The surface that this nanobody covers on the bacterial endoribonuclease YbeY is made of strands bordered by helix and loops, and it mixes hydrophobic side chains with charged ones. Every structure and binding outcome described here is predicted by computation, not measured.

Target sequence: MPIHLTNRQRRFPIDMARLRARAEACLKHLGIDHATLSVLLVNDRAMRRLNRDFRGINRPTDVLSFPMFEGSPAVVAATVAGVAEAHAELGDVVISVETAHRQAAALGIPEDGELALLLAHGTLHLLGYDHETGPAGAARMAAEEGRLLTALGLTHPGLIARADG

Starting nanobody: QVQLQESGGGLVQPGGSLRLSCTASESISKMQYIGWYRQISGKERELVARIRIILESIDYSDSVKGRFTITRDNTKNTVYLQMNSLKRGDTAVYYCNALRLLKRGTEDIWGQGTQVTVSS

Residues are numbered sequentially along each chain, not by an antibody scheme. Each step makes substitutions in the nanobody's binding loops (CDR1, CDR2 and CDR3) and is compared with the baseline, the best design so far.

## Step 1: Position 104 in CDR3

What would you expect p.Arg104Gly to do to the strength of binding?

Result: Probably nothing, the prediction suggests, so the baseline stays. Glycine gives up the arginine's salt bridge with target Asp130, and binder Glu56 loses a backbone hydrogen bond to target Arg8. Neither contact appears essential.

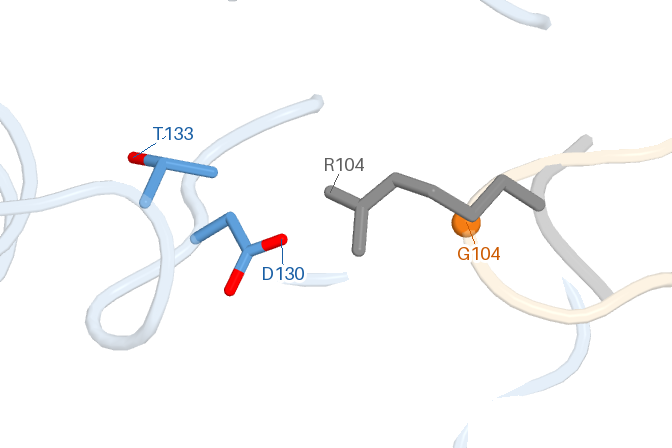
The p.Arg104Gly site near target Asp130 and Thr133, with the old side chain gray, the new one orange and target residues blue. These views use one predicted model apiece and draw its polar contacts as dashes; the description keeps to bonds found in a majority of the models.

## Step 2: Position 50 in CDR2

Is p.Arg50Pro deleterious to binding of the target?

Result: Yes, it is predicted to be deleterious and is dropped. The arginine forms a salt bridge with target Glu89, whereas the proline variant cannot be placed reliably on the target. Proline removes the charge and restricts the backbone, and either effect could be responsible.

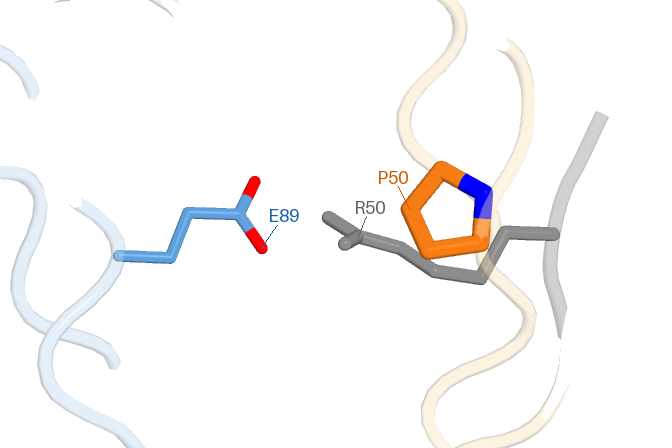
The p.Arg50Pro site with target Glu89.

## Step 3: Position 29 in CDR1

Does p.Ser29Lys push the binder's affinity up or down?

Result: Neither direction, by the prediction, and serine stays. Both side chains only graze target Phe54, so the added length and charge seem to find no partner.

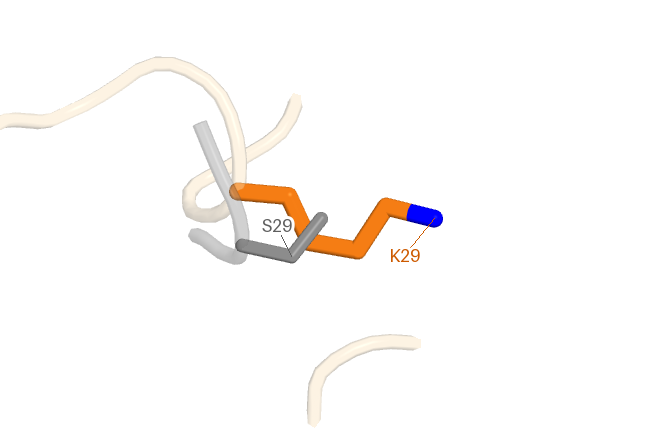
The p.Ser29Lys site, with no target residue close enough to draw.

## Step 4: Position 52 in CDR2

Will p.Arg52Thr let the binder engage the target more strongly?

Result: No, less strongly in the model, so the baseline stands. Arginine hydrogen-bonds to target Ser38 and forms a salt bridge with target Glu89. With threonine, no dependable binding arrangement emerges, perhaps because a short, neutral side chain cannot replace that charge pairing.

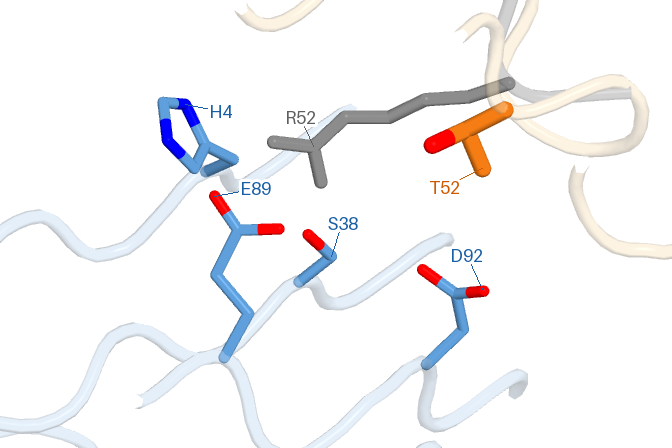
The p.Arg52Thr site with target His4, Ser38, Glu89 and Asp92.

## Step 5: Position 55 in CDR2

Does p.Leu55Tyr undermine what the baseline already does well?

Result: No, it keeps pace in predicted binding, but it is not adopted. Leucine rests against target Leu40 and Asp92. Tyrosine lies along target His4, Thr6, Ser38, Val39 and Leu40, hydrogen-bonding to Thr6 and the backbone of His4 and Leu5. Both keep a backbone hydrogen bond to target Arg8. There is room for a ring here, although the wider contact brings no evident gain.

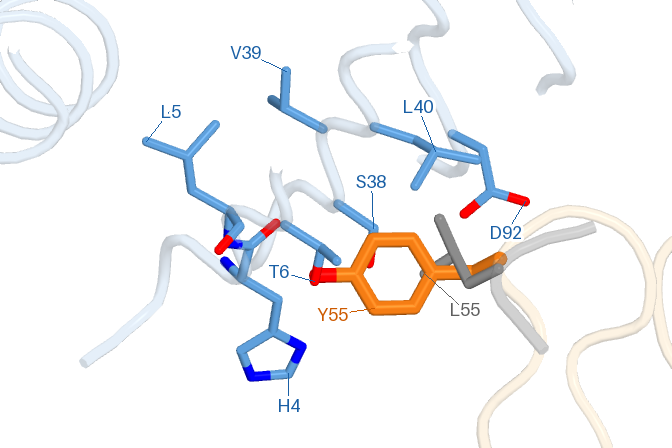
The p.Leu55Tyr site with target His4, Leu5, Thr6, Ser38, Val39, Leu40 and Asp92.

## Step 6: Position 33 in CDR1

Does p.Tyr33Glu disrupt the binder's association with the target?

Result: Yes, association is predicted to be disrupted, and the substitution is discarded. Tyrosine leans on target Met68, while the glutamate variant has no trustworthy position on the target. Glutamate offers less hydrophobic surface and may be repelled by nearby target Glu89.

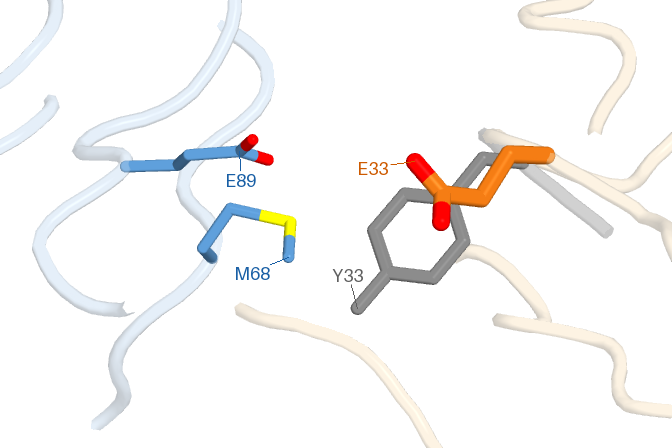
The p.Tyr33Glu site with target Met68 and Glu89.

## Step 7: Position 52 in CDR2

How would you expect p.Arg52Tyr to affect the strength of binding?

Result: It probably weakens it, according to the prediction, and arginine stays. The model no longer places the binder with confidence. Tyrosine can hydrogen-bond but cannot reproduce arginine's salt bridge with target Glu89. Since both a small and a large neutral residue fare worse, positive charge may matter more than bulk.

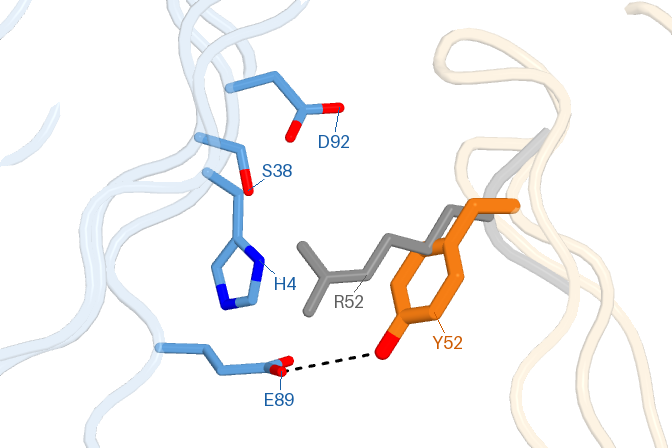
The p.Arg52Tyr site with target His4, Ser38, Glu89 and Asp92.

## Step 8: CDR1 and CDR3 together

Is p.Lys30Pro + p.Tyr33Phe + p.Leu101Phe + p.Arg104Ala deleterious to binding?

Result: Yes, the set is computed to be deleterious and is not kept. In the baseline, binder Lys30 brushes target Phe54, Tyr33 rests on target Met68, Leu101 sits against target Phe54 and Phe66, and Arg104 pairs with target Asp130. The variant yields no reliable complex to compare. Step 1 makes the loss of Arg104 an unlikely sole cause, but the other substitutions cannot be separated.

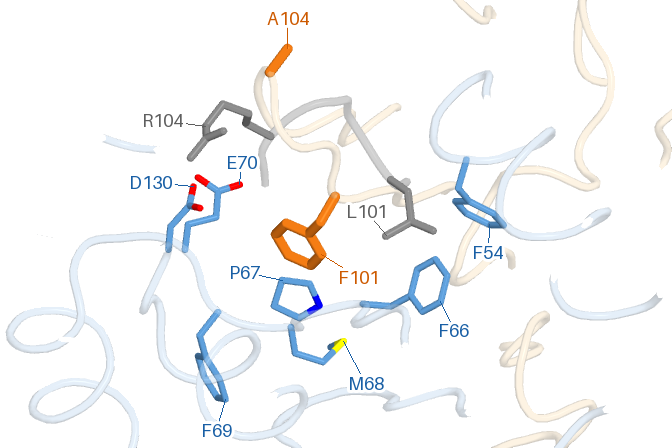
The p.Leu101Phe and p.Arg104Ala sites with target residues including Phe54, Phe66, Met68 and Asp130.

## Step 9: Position 54 in CDR2

In your opinion, does p.Ile54Thr push affinity up or down?

Result: Up, in the prediction, and this design becomes the baseline. Isoleucine contacts target Leu50, Phe54 and Phe66. Threonine gives up Leu50, keeps both rings and adds a hydrogen bond to target Asp92, while binder Gln32 gains contact with target Met68. Threonine plausibly suits this boundary because it offers a methyl group to the rings and a hydroxyl to the acid.

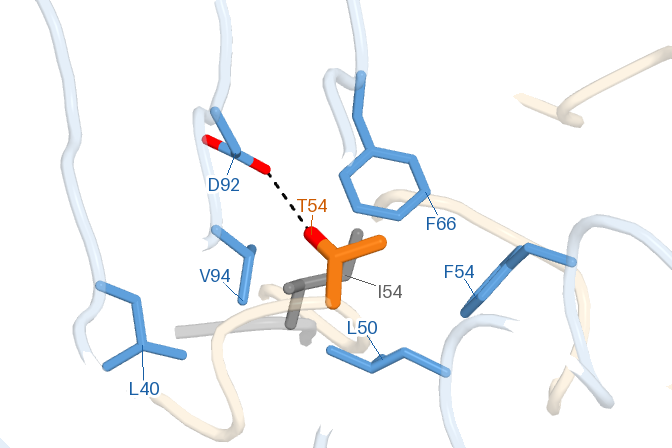
The p.Ile54Thr site with target residues including Leu50, Phe54, Phe66 and Asp92.

## Step 10: All three loops

Will p.Ser29Thr + p.Thr54Asn + p.Leu99Gly + p.Thr106Ser let the binder engage more strongly?

Result: No, modelled binding is weaker, and the baseline holds. Binder Asn54 preserves threonine's contacts, and position 29 loses only a glancing touch. In CDR3, Gly99 abandons leucine's packing against target Met68, and Ser106 fails to keep threonine's hydrogen bonds to target Glu70. Binder Gln32 also loses its contacts with target Met68 and Asp92, and binder Glu56 its backbone bond to target Arg8. The CDR3 losses are plausible causes, though neither is isolated.

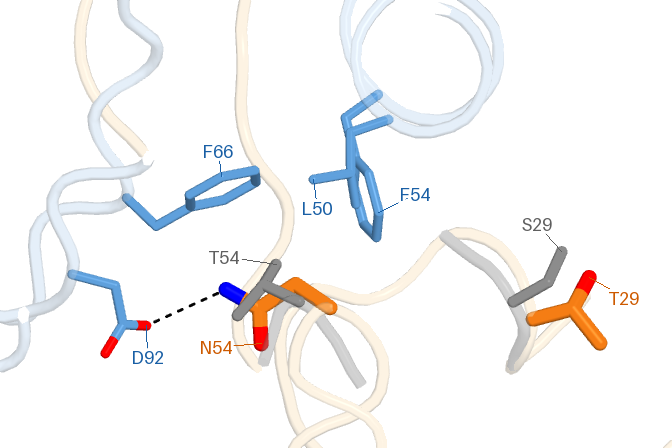
The p.Thr54Asn and p.Ser29Thr sites with target Leu50, Phe54, Phe66 and Asp92.

## Step 11: Position 32 in CDR1

Does p.Gln32Phe undermine the baseline's hold on the target?

Result: Yes, predicted binding is far worse, and the variant is set aside. Glutamine lies against target Phe66 and Met68 and hydrogen-bonds to Asp92 and the Phe66 backbone. Phenylalanine cannot make those bonds, and no credible complex is found. With these binder neighbours, nothing seems to compensate for the lost polar contacts.

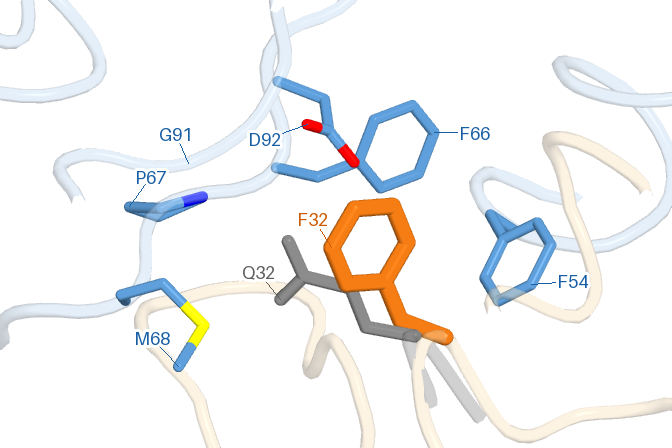
The p.Gln32Phe site with target residues including Phe54, Phe66, Met68 and Asp92.

## Step 12: CDR1 and CDR3 together

Does p.Gln32Phe + p.Tyr33Arg + p.Arg104Gly + p.Gly105Arg disrupt association?

Result: No, predicted association is greatly promoted, and all four substitutions enter the baseline. Binder Phe32 nestles against target Phe54 and Phe66. Arg33 keeps tyrosine's contact with target Met68 and adds salt bridges to target Glu89 and Asp92. Arg105 pairs with target Glu70, which glycine only skimmed. Position 104 has no stable contact before or after.

Elsewhere, binder Thr106 gains a hydrogen bond to the backbone of target Pro67. Binder Arg52 loses a salt bridge to target Asp92, Glu56 its backbone bond to target Arg8, and Leu101 its contact with target Phe54.

Since Phe32 alone fares badly, its context matters. Arg33 may free position 32 to be hydrophobic by taking over the contact with target Asp92, but no variant isolates this effect.

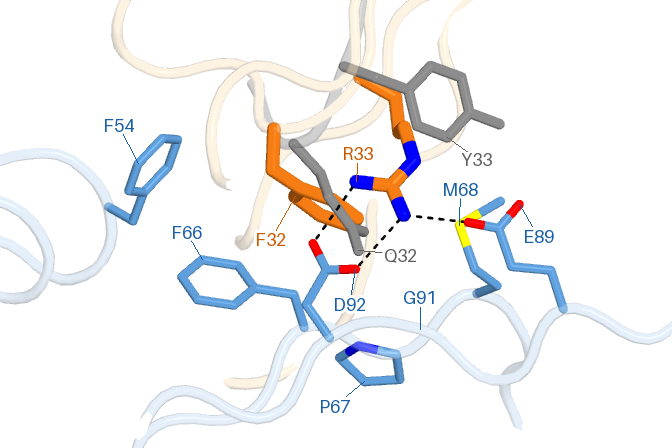
The p.Gln32Phe and p.Tyr33Arg sites with target residues including Phe54, Phe66, Met68, Glu89 and Asp92.

## Step 13: All three loops

What would you expect p.Met31Phe + p.Arg33Tyr + p.Thr54Ile + p.Arg105Gly to do to binding?

Result: Probably weaken it, the model indicates, so none is retained. Binder position 31 remains at the fringe of target Phe54. Tyr33 touches target Met68 and hydrogen-bonds to Asp92, but forfeits arginine's salt bridges. Ile54 keeps the aromatic packing and gains a backbone bond to target Arg8, while losing threonine's bond to Asp92. Gly105 loses the pairing with target Glu70, and binder Thr106 loses its backbone bond to that residue.

Binder Phe32, Arg50 and Arg52 gain contacts with target Pro67, Met68 and Asp92, respectively. These apparently do not offset the combined losses at the target's acidic residues.

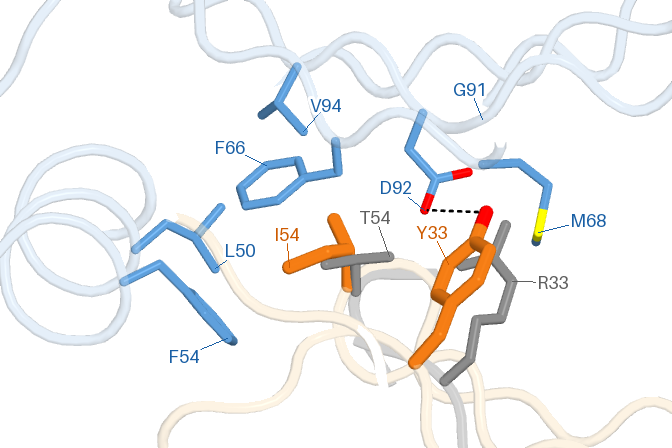
The p.Thr54Ile and p.Arg33Tyr sites with target residues including Phe54, Phe66, Met68 and Asp92.

## Step 14: Position 106 in CDR3

Is p.Thr106Asp deleterious to binding?

Result: Yes, it is predicted to be severely deleterious, and threonine stays. Threonine fits against target Glu70, hydrogen-bonding to it through both side chain and backbone, and also bonds to the backbone of target Pro67. The aspartate variant cannot be positioned with confidence. It probably suffers from replacing a hydrogen-bond donor with a negative charge beside an acid.

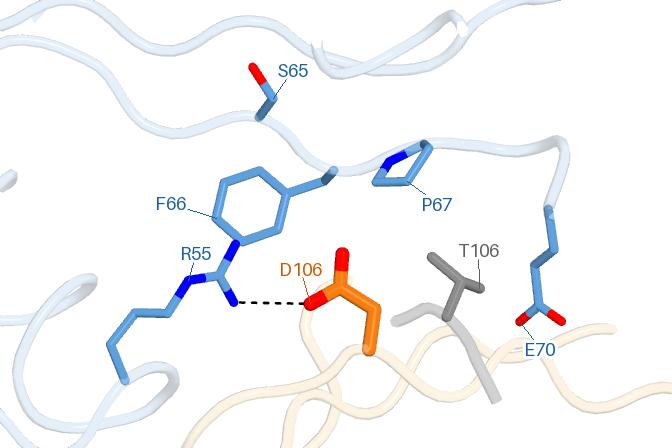
The p.Thr106Asp site with target residues including Phe66, Pro67 and Glu70.

## Step 15: Position 52 in CDR2

Which way does p.Arg52Lys push affinity, up or down?

Result: Up, by the computation, and lysine joins the baseline. By now the arginine makes only marginal contact with target Ser38 and Glu89, and lysine just brushes Glu89, so the contacts do not explain the gain. Unlike threonine and tyrosine, tried on the starting design, lysine does preserve the positive charge.

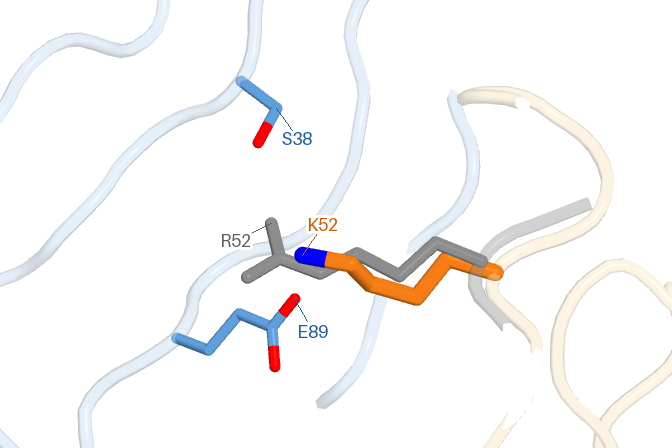
The p.Arg52Lys site with target Ser38 and Glu89.

## Step 16: Position 56 in CDR2

Will p.Glu56Asp let the binder engage the target more strongly?

Result: No, about as strongly in the prediction, and glutamate stays. It lies against target Arg8 and forms a salt bridge with it, whereas the shorter aspartate scarcely reaches. That bridge seems dispensable, at least while the negative charge remains.

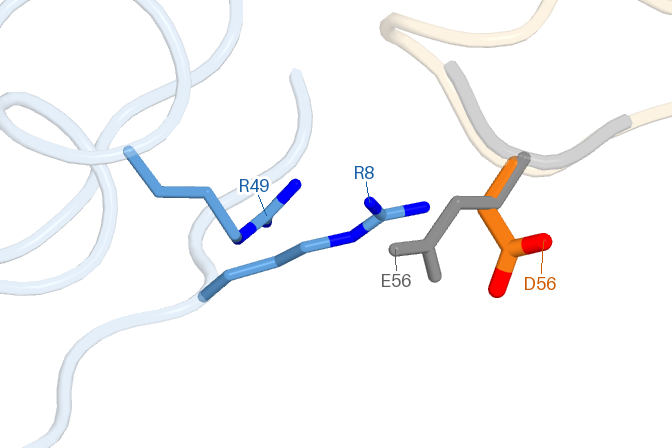
The p.Glu56Asp site with target Arg8 and Arg49.

## Step 17: Position 57 in CDR2

Does p.Ser57Leu undermine what the baseline does well?

Result: Yes, it greatly undermines predicted binding and is rejected. Serine has no consistent target contact. Leucine presses against target Thr6, Arg8 and Leu40, and the binder shifts. Binder Lys52 gains packing and a salt bridge with target Asp92, and Leu55 reaches target Leu50. However, binder Arg33 and Thr54 lose their bonds to Asp92, and Thr54 leaves target Phe66. The extra bulk appears to pull the binder away from more valuable contacts.

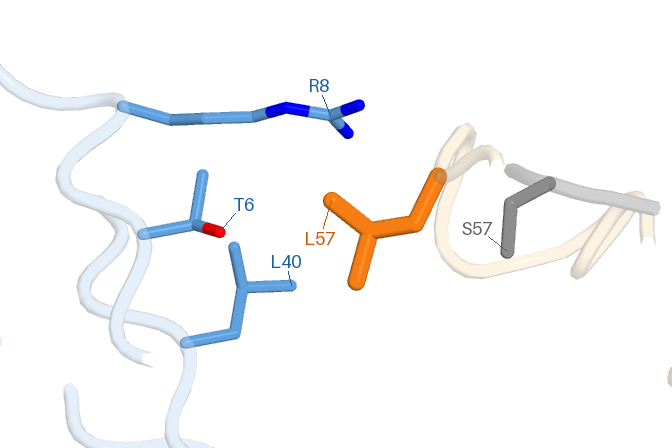
The p.Ser57Leu site with target Thr6, Arg8 and Leu40.

## What this target wants from a binder

The best design comes from step 15 and carries p.Gln32Phe + p.Tyr33Arg + p.Arg52Lys + p.Ile54Thr + p.Arg104Gly + p.Gly105Arg. Its interface is modelled with confidence, and it is predicted to bind far better than the start.

Final nanobody: QVQLQESGGGLVQPGGSLRLSCTASESISKMFRIGWYRQISGKERELVARIKITLESIDYSDSVKGRFTITRDNTKNTVYLQMNSLKRGDTAVYYCNALRLLKGRTEDIWGQGTQVTVSS

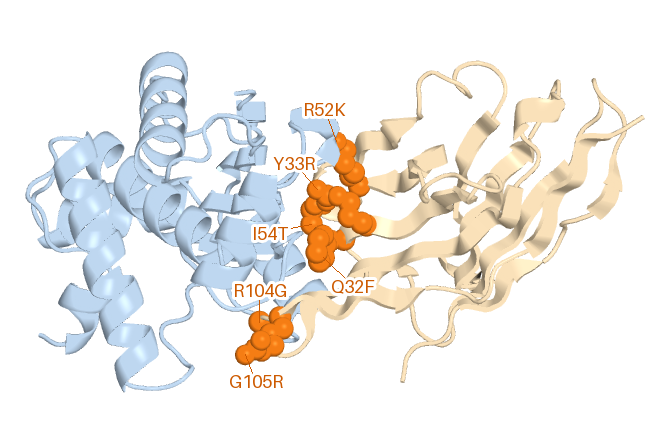
The whole final complex, with the target pale blue, the binder pale orange and side chains that differ from the start as orange spheres.

The predictions favor hydrophobic cover for target Phe54, Phe66 and Met68, supplied by binder Phe32, Leu99 and Leu101. Phe32 is favored only with its accompanying substitutions. Binder Thr54 suits the boundary between the target's rings and Asp92, where a small side chain can both pack and donate a hydrogen bond.

Around target Glu89 and Asp92, the predictions favor positive charge, from binder Arg33, Arg50 and Lys52. Target Glu70 and the Pro67 backbone are well served by the hydrogen bonds of binder Thr106. The salt bridge that binder Arg105 makes in step 12 is not among the final design's main contacts, so its value is uncertain. Binder Leu55 and Glu56 meet target Arg8, and these positions, like 29 and 104, tolerate the single substitutions tried.

The predictions argue against acidic residues at binder positions 33 and 106, proline at 50, neutral replacements at 52 and leucine's bulk at 57. They favor preserving the pairing with the target's acidic residues over simply adding contact area.